Minibinder designs against a YchJ-like protein from Thalassotalea

A tryptophan on one of the target's helices marked the site, lying between a cluster of aromatic side chains and a nearby aspartate. The target was a YchJ-like middle NTF2-like domain-containing protein from Thalassotalea, possibly a single domain of it, and the binder was a 69-residue minibinder. All structures and effects on binding were computed, and none was measured.

Target sequence: MLCLCGSKQNENACCKRIVEGSRVANFPEQLMRSRYYSYAVKNVNYLCNTYTSPQKVASLKADISAWCQQTQWLKLVIHDAENISREEFMQRASNAQSSLLPTVTFSAFFIVDNVYCQMSEKSRFTVEDNQWRYESGDVIEQIEIAKLTRNSPCPCESGKKYKRCCMR

Starting binder sequence: MTAEELAEFVKNSPEAEAVRAAYRRDGRPDPARLSEPIRVRDPDDPDRVYVGLVVELDEDGDLEVRFLF

Modelled complex:
Amino acid sequence: MLCLCGSKQNENACCKRIVEGSRVANFPEQLMRSRYYSYAVKNVNYLCNTYTSPQKVASLKADISAWCQQTQWLKLVIHDAENISREEFMQRASNAQSSLLPTVTFSAFFIVDNVYCQMSEKSRFTVEDNQWRYESGDVIEQIEIAKLTRNSPCPCESGKKYKRCCMR
Amino acid sequence: MTAEELAEFVKNSPEAEAVRAAYRRDGRPDPARLSEPIRVRDPDDPDRVYVGLVVELDEDGDLEVRFLF
Repeated sequence: MLCLCGSKQNENACCKRIVEGSRVANFPEQLMRSRYYSYAVKNVNYLCNTYTSPQKVASLKADISAWCQQTQWLKLVIHDAENISREEFMQRASNAQSSLLPTVTFSAFFIVDNVYCQMSEKSRFTVEDNQWRYESGDVIEQIEIAKLTRNSPCPCESGKKYKRCCMR
Repeated sequence: MTAEELAEFVKNSPEAEAVRAAYRRDGRPDPARLSEPIRVRDPDDPDRVYVGLVVELDEDGDLEVRFLF
């Protein structure tokens, strides 16, 4: 099965390996894709574990679970990625007082309350415990693309009506 | 816009006031943990809608909203 992150690789060679722990994300883009994959498959634990430590508040798991339950994720588009390896990032940080965090800029497309939405974010990543973690992000854009009815064309572009596809 | 700036924008929106008003009308006096989406339209751009999760209505009637990715 092709990976849901849109890389066009098999999921077993892509995000599924990273999420299951048999491969470590070495670049920010790989972490970003694995987090999107985890929203799409509702892997709450992976999402929670990949935040930086200050973000791991007591309510995080419940909030992520609720968000995953209420959203359906259809597509990811990466616009730009500052792919630096973990090793190179840590070397730069040790050689400078502080380094800018690498970013990934993306658009994600999802359904919430029968509304097809686009969000775009510039996300920042850092290394904790020798692993990439999501640190923060700036919302670039959120757009309501369409309010869906039962007979709307499905936004997943299956060629089916919404009621016969993503609505189910 | 940062997540904190967006949360403050959403908190002060007409959509947030509608949520607070619905809770007052339903007679729910206590703060409650919530888990419902909120969509807030940008008054300057009708196509722009910010989507978040309302996670709490506190004892002062203020909403807490998270923007999760």

The binder's strands lay across that tryptophan, W67, and its last residues reached into the aromatic cluster. Each design was made from the reference, meaning the best design up to that point, and compared with it.

The first design carried R66N. Binder R66, on the third strand, had packed against target D63 and formed a salt bridge with it. The variant's predicted interaction lost strength against the reference, and no reliable pose emerged. Asparagine is shorter and uncharged, so it probably could not replace the ion pair.

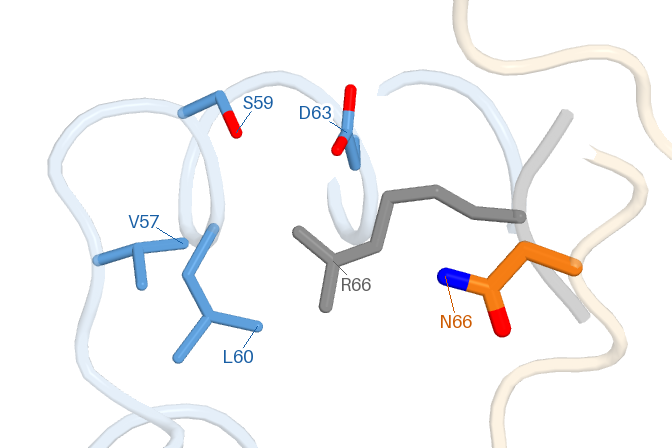
R66N near target S59, L60 and D63, with the old side chain in gray, the new one in orange and target residues in blue. Only one of the repeated predictions is pictured each time, with dashes for its possible hydrogen bonds; the discussion ignores those that don't recur across predictions.

R48K/F69M changed two loop residues. Binder R48 had only grazed target E141 and Q142, while the terminal F69 sat among target M32, Y36, Y39, W73, F106 and M119. With this pair, predicted binding weakened. The binder could not be placed with confidence, and the loss could not be assigned to either replacement.

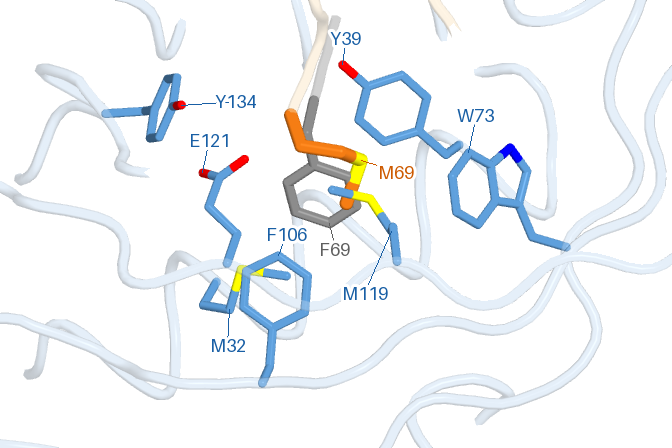
F69M among target M32, Y39, W73, F106 and M119.

P37V replaced a proline in the binder's first strand that had rested on target Q70, V112 and D113. Compared with the reference, it produced tighter predicted binding and was carried forward. The valine kept Q70 and V112 and touched W67 in place of D113, although binder R39 lost its packing on target V115. Valine suits a strand, and its compact hydrophobic side chain probably fitted well beside the tryptophan.

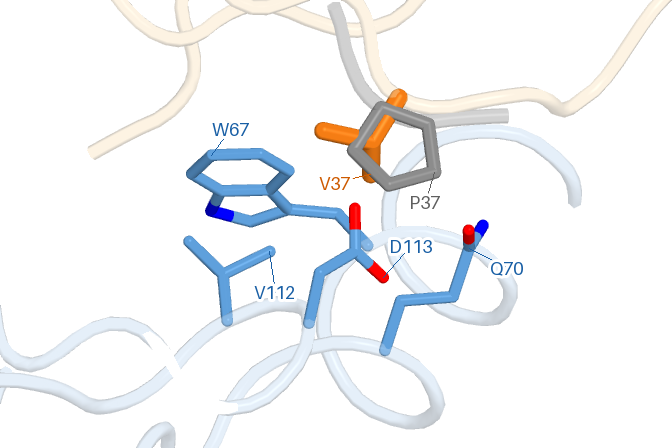
P37V with target W67, Q70, V112 and D113.

D47G/V49T acted where the binder ran alongside a target strand. Binder D47 and V49 had made backbone hydrogen bonds with target E144 and Q142, respectively, and V49 also packed on E144. This variant was predicted to bind less tightly than the reference. T49 still touched E144, but both hydrogen bonds disappeared. A flexible glycine may have loosened the pairing, though the threonine could also have contributed.

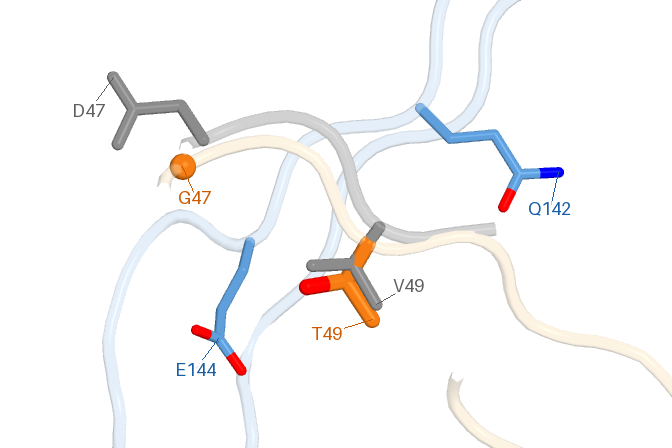
D47G/V49T beside target Q142 and E144.

In R39K/V55L, the replaced binder residues were an arginine that had formed a salt bridge with target E144 and a valine that had packed on target D63. The modelled interaction lost a great deal of strength, and no dependable pose was found. Lysine keeps the charge but offers fewer hydrogen bonds, and leucine needs more room than valine, so either could have been responsible.

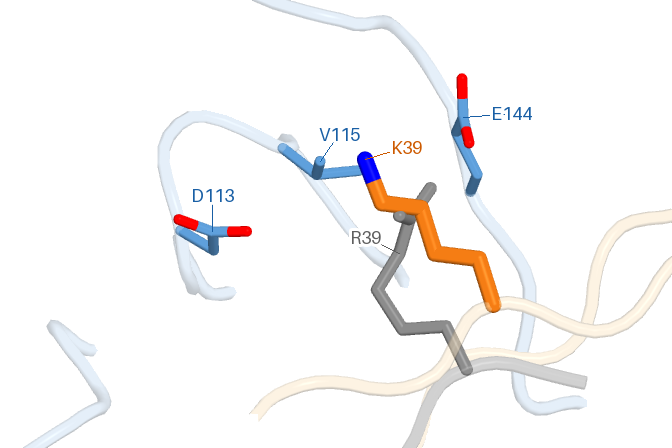
R39K near target D113, V115 and E144.

M1V/V37L altered binder M1, whose backbone had hydrogen-bonded to that of target V139, and binder V37, which lay against target W67, Q70 and V112. With these replacements, predicted binding weakened sharply. The placement was too uncertain to read contacts from. Leucine may have crowded the space beside W67, but its effect was not separated from that of M1V.

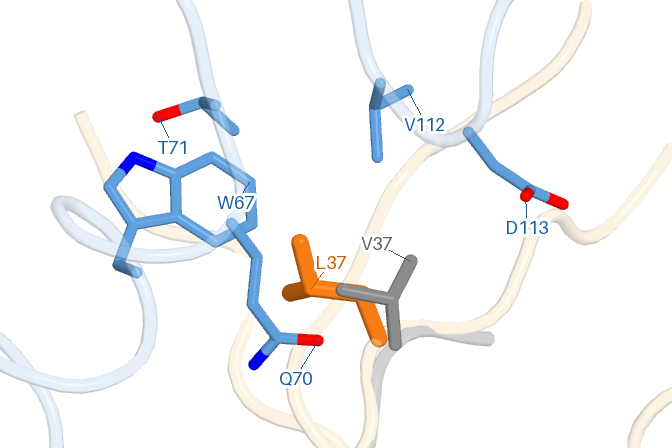
V37L near target W67, Q70, V112 and D113.

L68V shortened the binder's penultimate residue, which had packed on target D63, I64 and W67 and hydrogen-bonded to W67 through its backbone. It produced far looser predicted binding than the reference, with no trustworthy pose. Valine branches close to the backbone and probably could not reach far enough to fill this space.

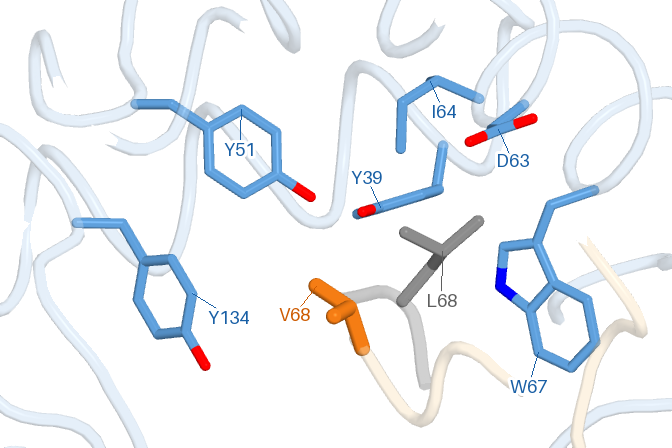
L68V with target Y39, D63, I64 and W67.

R33H replaced a binder loop arginine that had also formed a salt bridge with target D63. The variant was expected to bind less tightly than the reference. H33 made no lasting contact, binder R66 and L68 lost their packing on D63, and binder L53 lost its packing on target W67. The long, charged arginine seemed to help hold this whole region against the helix.

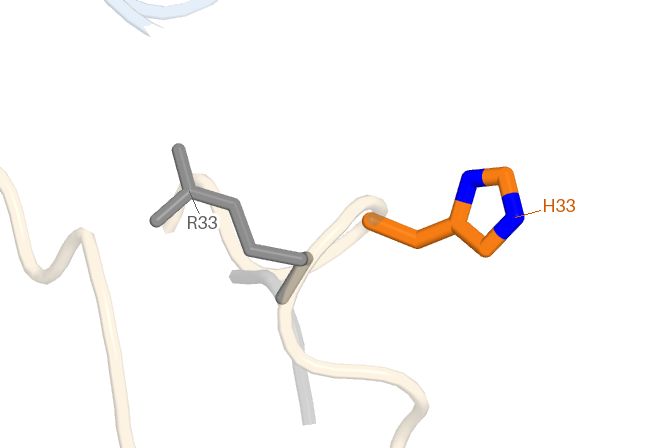
R33H, with the old binder laid onto the new pose and no target residue close enough to be drawn.

R48Q/L68F changed binder R48, which had brushed the target strand from I140 to I143, and binder L68, which lay on target D63, I64 and W67. The predicted interaction gained strength, and this design became the reference. Q48 packed on target E141 and hydrogen-bonded to the backbone of Q142, while F68 kept the leucine's packing partners and added target Y39. A few contacts went, including binder V37 on W67 and the backbone bond from binder D47 to target E144. Better filling by the ring and the new polar contact were both plausible causes.

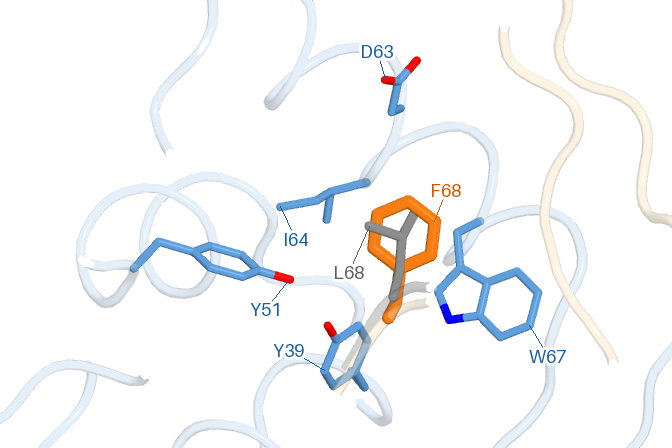
L68F with target Y39, Y51, D63, I64 and W67.

F69M was next tried alone. In the new reference, binder F69 had packed on target M32, Y36, Y39, F106 and M119, with a backbone hydrogen bond to Y134. With F69M, predicted binding improved, and the replacement was kept. The methionine packed on target Y39, W73, F106 and M119, and its backbone bonded to R35 and Y39. A flexible side chain may have settled more easily next to the bulky F68. The earlier loss with R48K/F69M could therefore have reflected the lysine or the different neighbor at position 68.

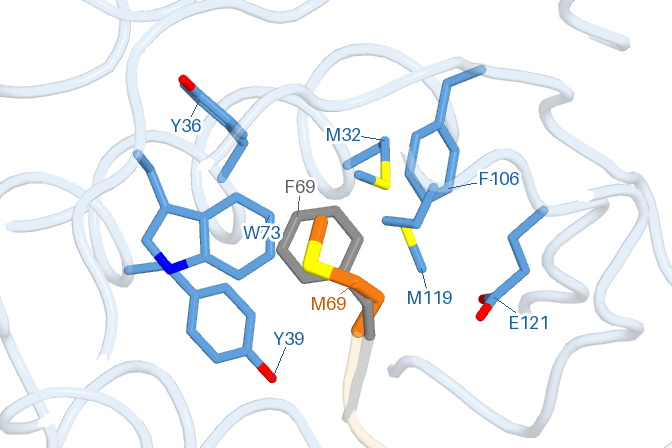
F69M among target M32, Y36, Y39, W73, F106 and M119.

S35G removed the side chain of a binder loop serine whose backbone had hydrogen-bonded to target Q70. Against the reference, it gave much looser predicted binding, and the pose became uncertain. Glycine could in principle make the same bond, so the likelier cause was added flexibility just before the first strand.

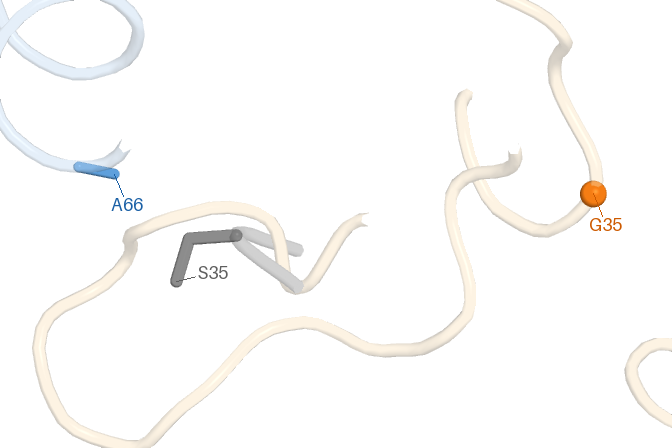
S35G near target A66, with the variant laid onto the earlier design's pose.

A3H/E64R replaced binder A3, in the first helix, which had scarcely reached target G137, and binder E64, which had no steady contact. The variant was predicted to bind more tightly and became the reference. H3 hydrogen-bonded to target E121 and Y134, and R64 came just within reach of target S59 and D63. Binder L6 also gained packing on target V139, and binder V37 returned to W67. The histidine's bonds may have anchored the helix, and the charge reversal may have eased repulsion near D63, but neither was tested alone.

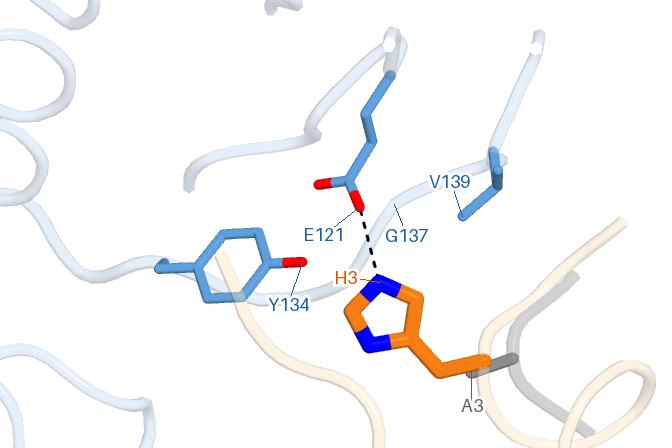
A3H with target E121, Y134, G137 and V139.

L6I/V37S changed binder L6, which had rested on target V139, and binder V37, which had rested on target W67, Q70 and V112. The computed interaction was far weaker than that of the reference. I6 still touched V139, but S37 traded the valine's packing for a backbone hydrogen bond to Q70. Despite some new packing elsewhere, binder R33 lost its salt bridge and binder V51 left target F110. A small polar residue probably suited this spot poorly, although L6I could have shared the blame.

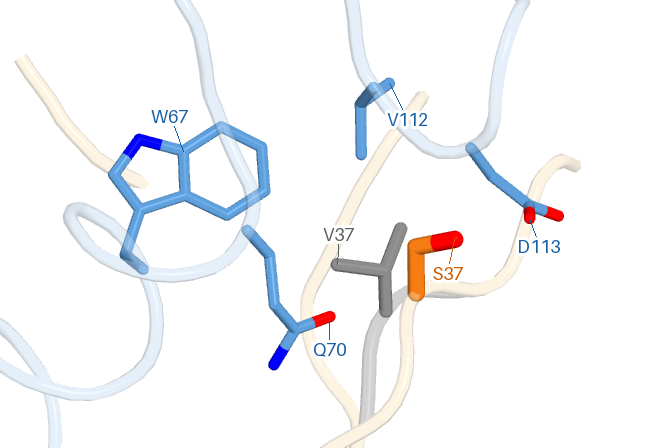
V37S with target W67, Q70, V112 and D113.

D47E lengthened a binder loop residue that by then only skimmed target Q142 and I143. With D47E, predicted binding held steady, and the reference stayed in place. The glutamate made the same faint contacts, as might be expected for a conservative change at the rim.

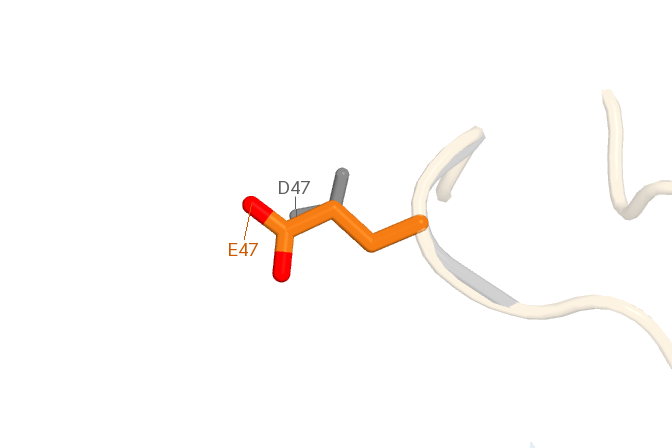
D47E, with no target residue close enough to be drawn.

V49A trimmed a valine in the binder's second strand that had paired with the backbone of target Q142 and packed on E144. It produced about the same predicted binding as the reference and was not carried forward. Alanine kept both contacts, suggesting that this position worked mainly through its backbone.

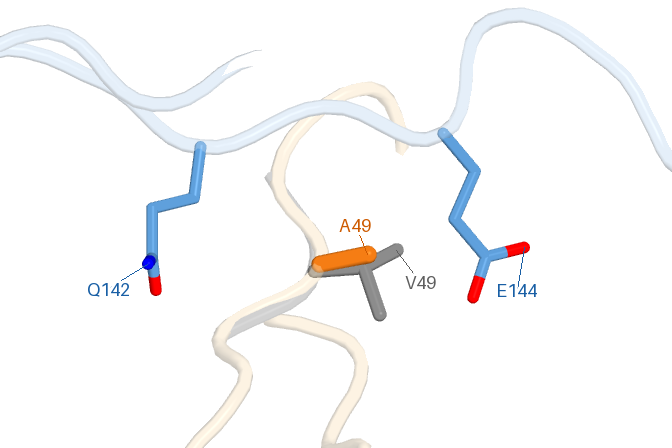
V49A beside target Q142 and E144.

V37F put an aromatic ring where the binder's valine had met target W67, Q70 and V112. This variant was expected to bind less tightly than the reference. F37 packed on V112 and D113, away from W67 and Q70. Binder R64 gained a salt bridge with target D63, but binder R41 lost its bridge to target E144 and binder V51 lost target F110. The ring was probably too large for the space the valine had filled.

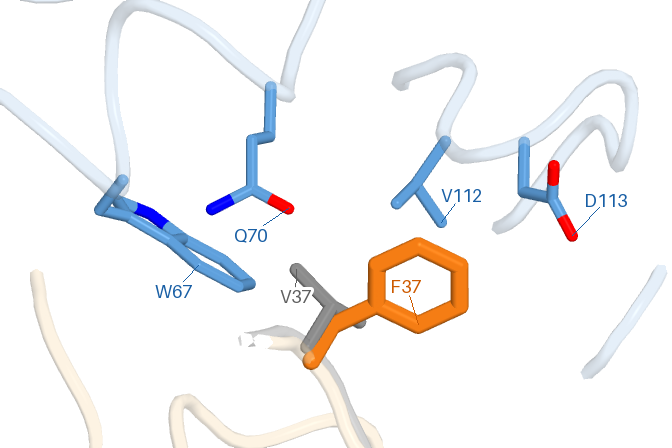
V37F with target W67, Q70, V112 and D113.

V49T/F68L changed binder V49, on target Q142 and E144, and restored leucine at binder position 68, where phenylalanine had packed on target Y39, D63, I64 and W67. The predicted interaction lost much of its strength. T49 kept the valine's contacts, whereas L68 left D63 and I64 for target W73 and F110. Binder R33 and R64 found new contacts, but binder V37 lost W67, V51 lost F110 and R41 lost its salt bridge. This shift pointed to the missing ring, though threonine at 49 had also appeared in an earlier unfavorable pair.

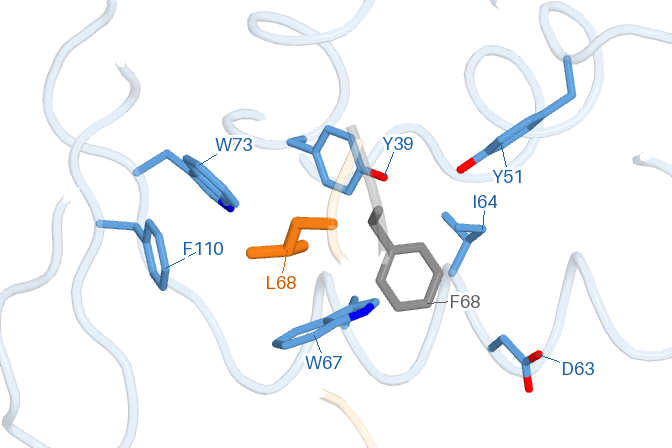
F68L with target Y39, D63, I64, W67, W73 and F110.

R33W put a large, uncharged side chain in place of the binder arginine paired with target D63. With R33W, predicted binding weakened. The tryptophan found no stable partner, and a new backbone hydrogen bond from binder V37 to target Q70 apparently did not compensate. As with histidine, the lost salt bridge was the likely reason.

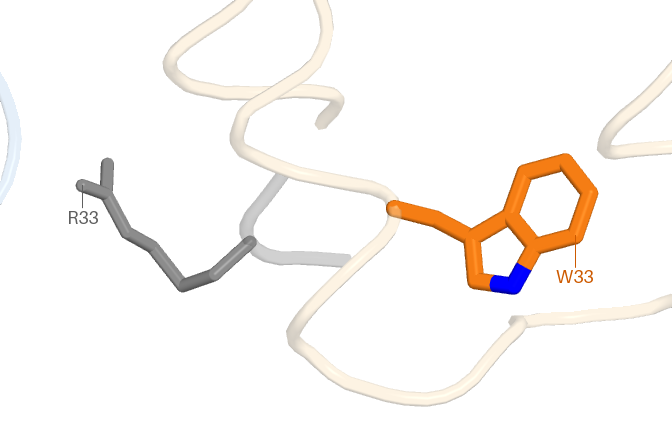
R33W, with the old binder laid onto the new pose and no target residue close enough to be drawn.

The best design overall was the one reached with A3H/E64R, which carried A3H/P37V/R48Q/E64R/L68F/F69M relative to the start. Its interface was modelled with confidence, and its predicted binding was far better than that of the starting binder.

Final binder sequence: MTHEELAEFVKNSPEAEAVRAAYRRDGRPDPARLSEVIRVRDPDDPDQVYVGLVVELDEDGDLRVRFFM

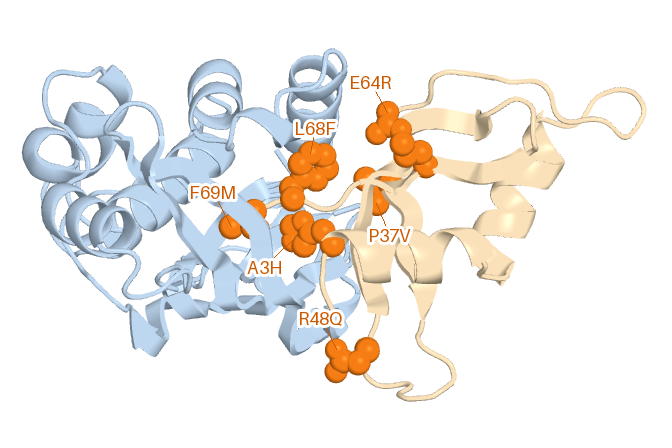
The whole final complex, with the target in pale blue, the binder in pale orange and the side chains that differ from the start as orange spheres.

Taken together, the predictions favored hydrophobic packing around target W67 and in the neighboring aromatic pocket. Valine did best at binder position 37, with V51 and L53 also covering the tryptophan. The preferred tail had phenylalanine at 68, against target Y39, I64 and W67, followed by methionine at 69, reaching W73, F106 and M119. Designs with a larger or polar residue at 37, or a move to a smaller one at 68, fared worse, although several carried a second replacement.

Around this core, the predictions favored arginines at binder positions 33 and 66 for target D63, and retained those at 39 and 41 for target E144. Binder positions 49 and 51 held target Q142 through their backbones, and alanine at 49 and glutamate at 47 were tolerated. Histidine at 3, bonded to target E121 and Y134, glutamine at 48 and arginine at 64 each arrived in a favorable pair, so their individual worth remained open. The clearest things to avoid were removing a positive charge paired with D63, shortening position 68 to valine, and placing a bulky ring at 37 or glycine at 35.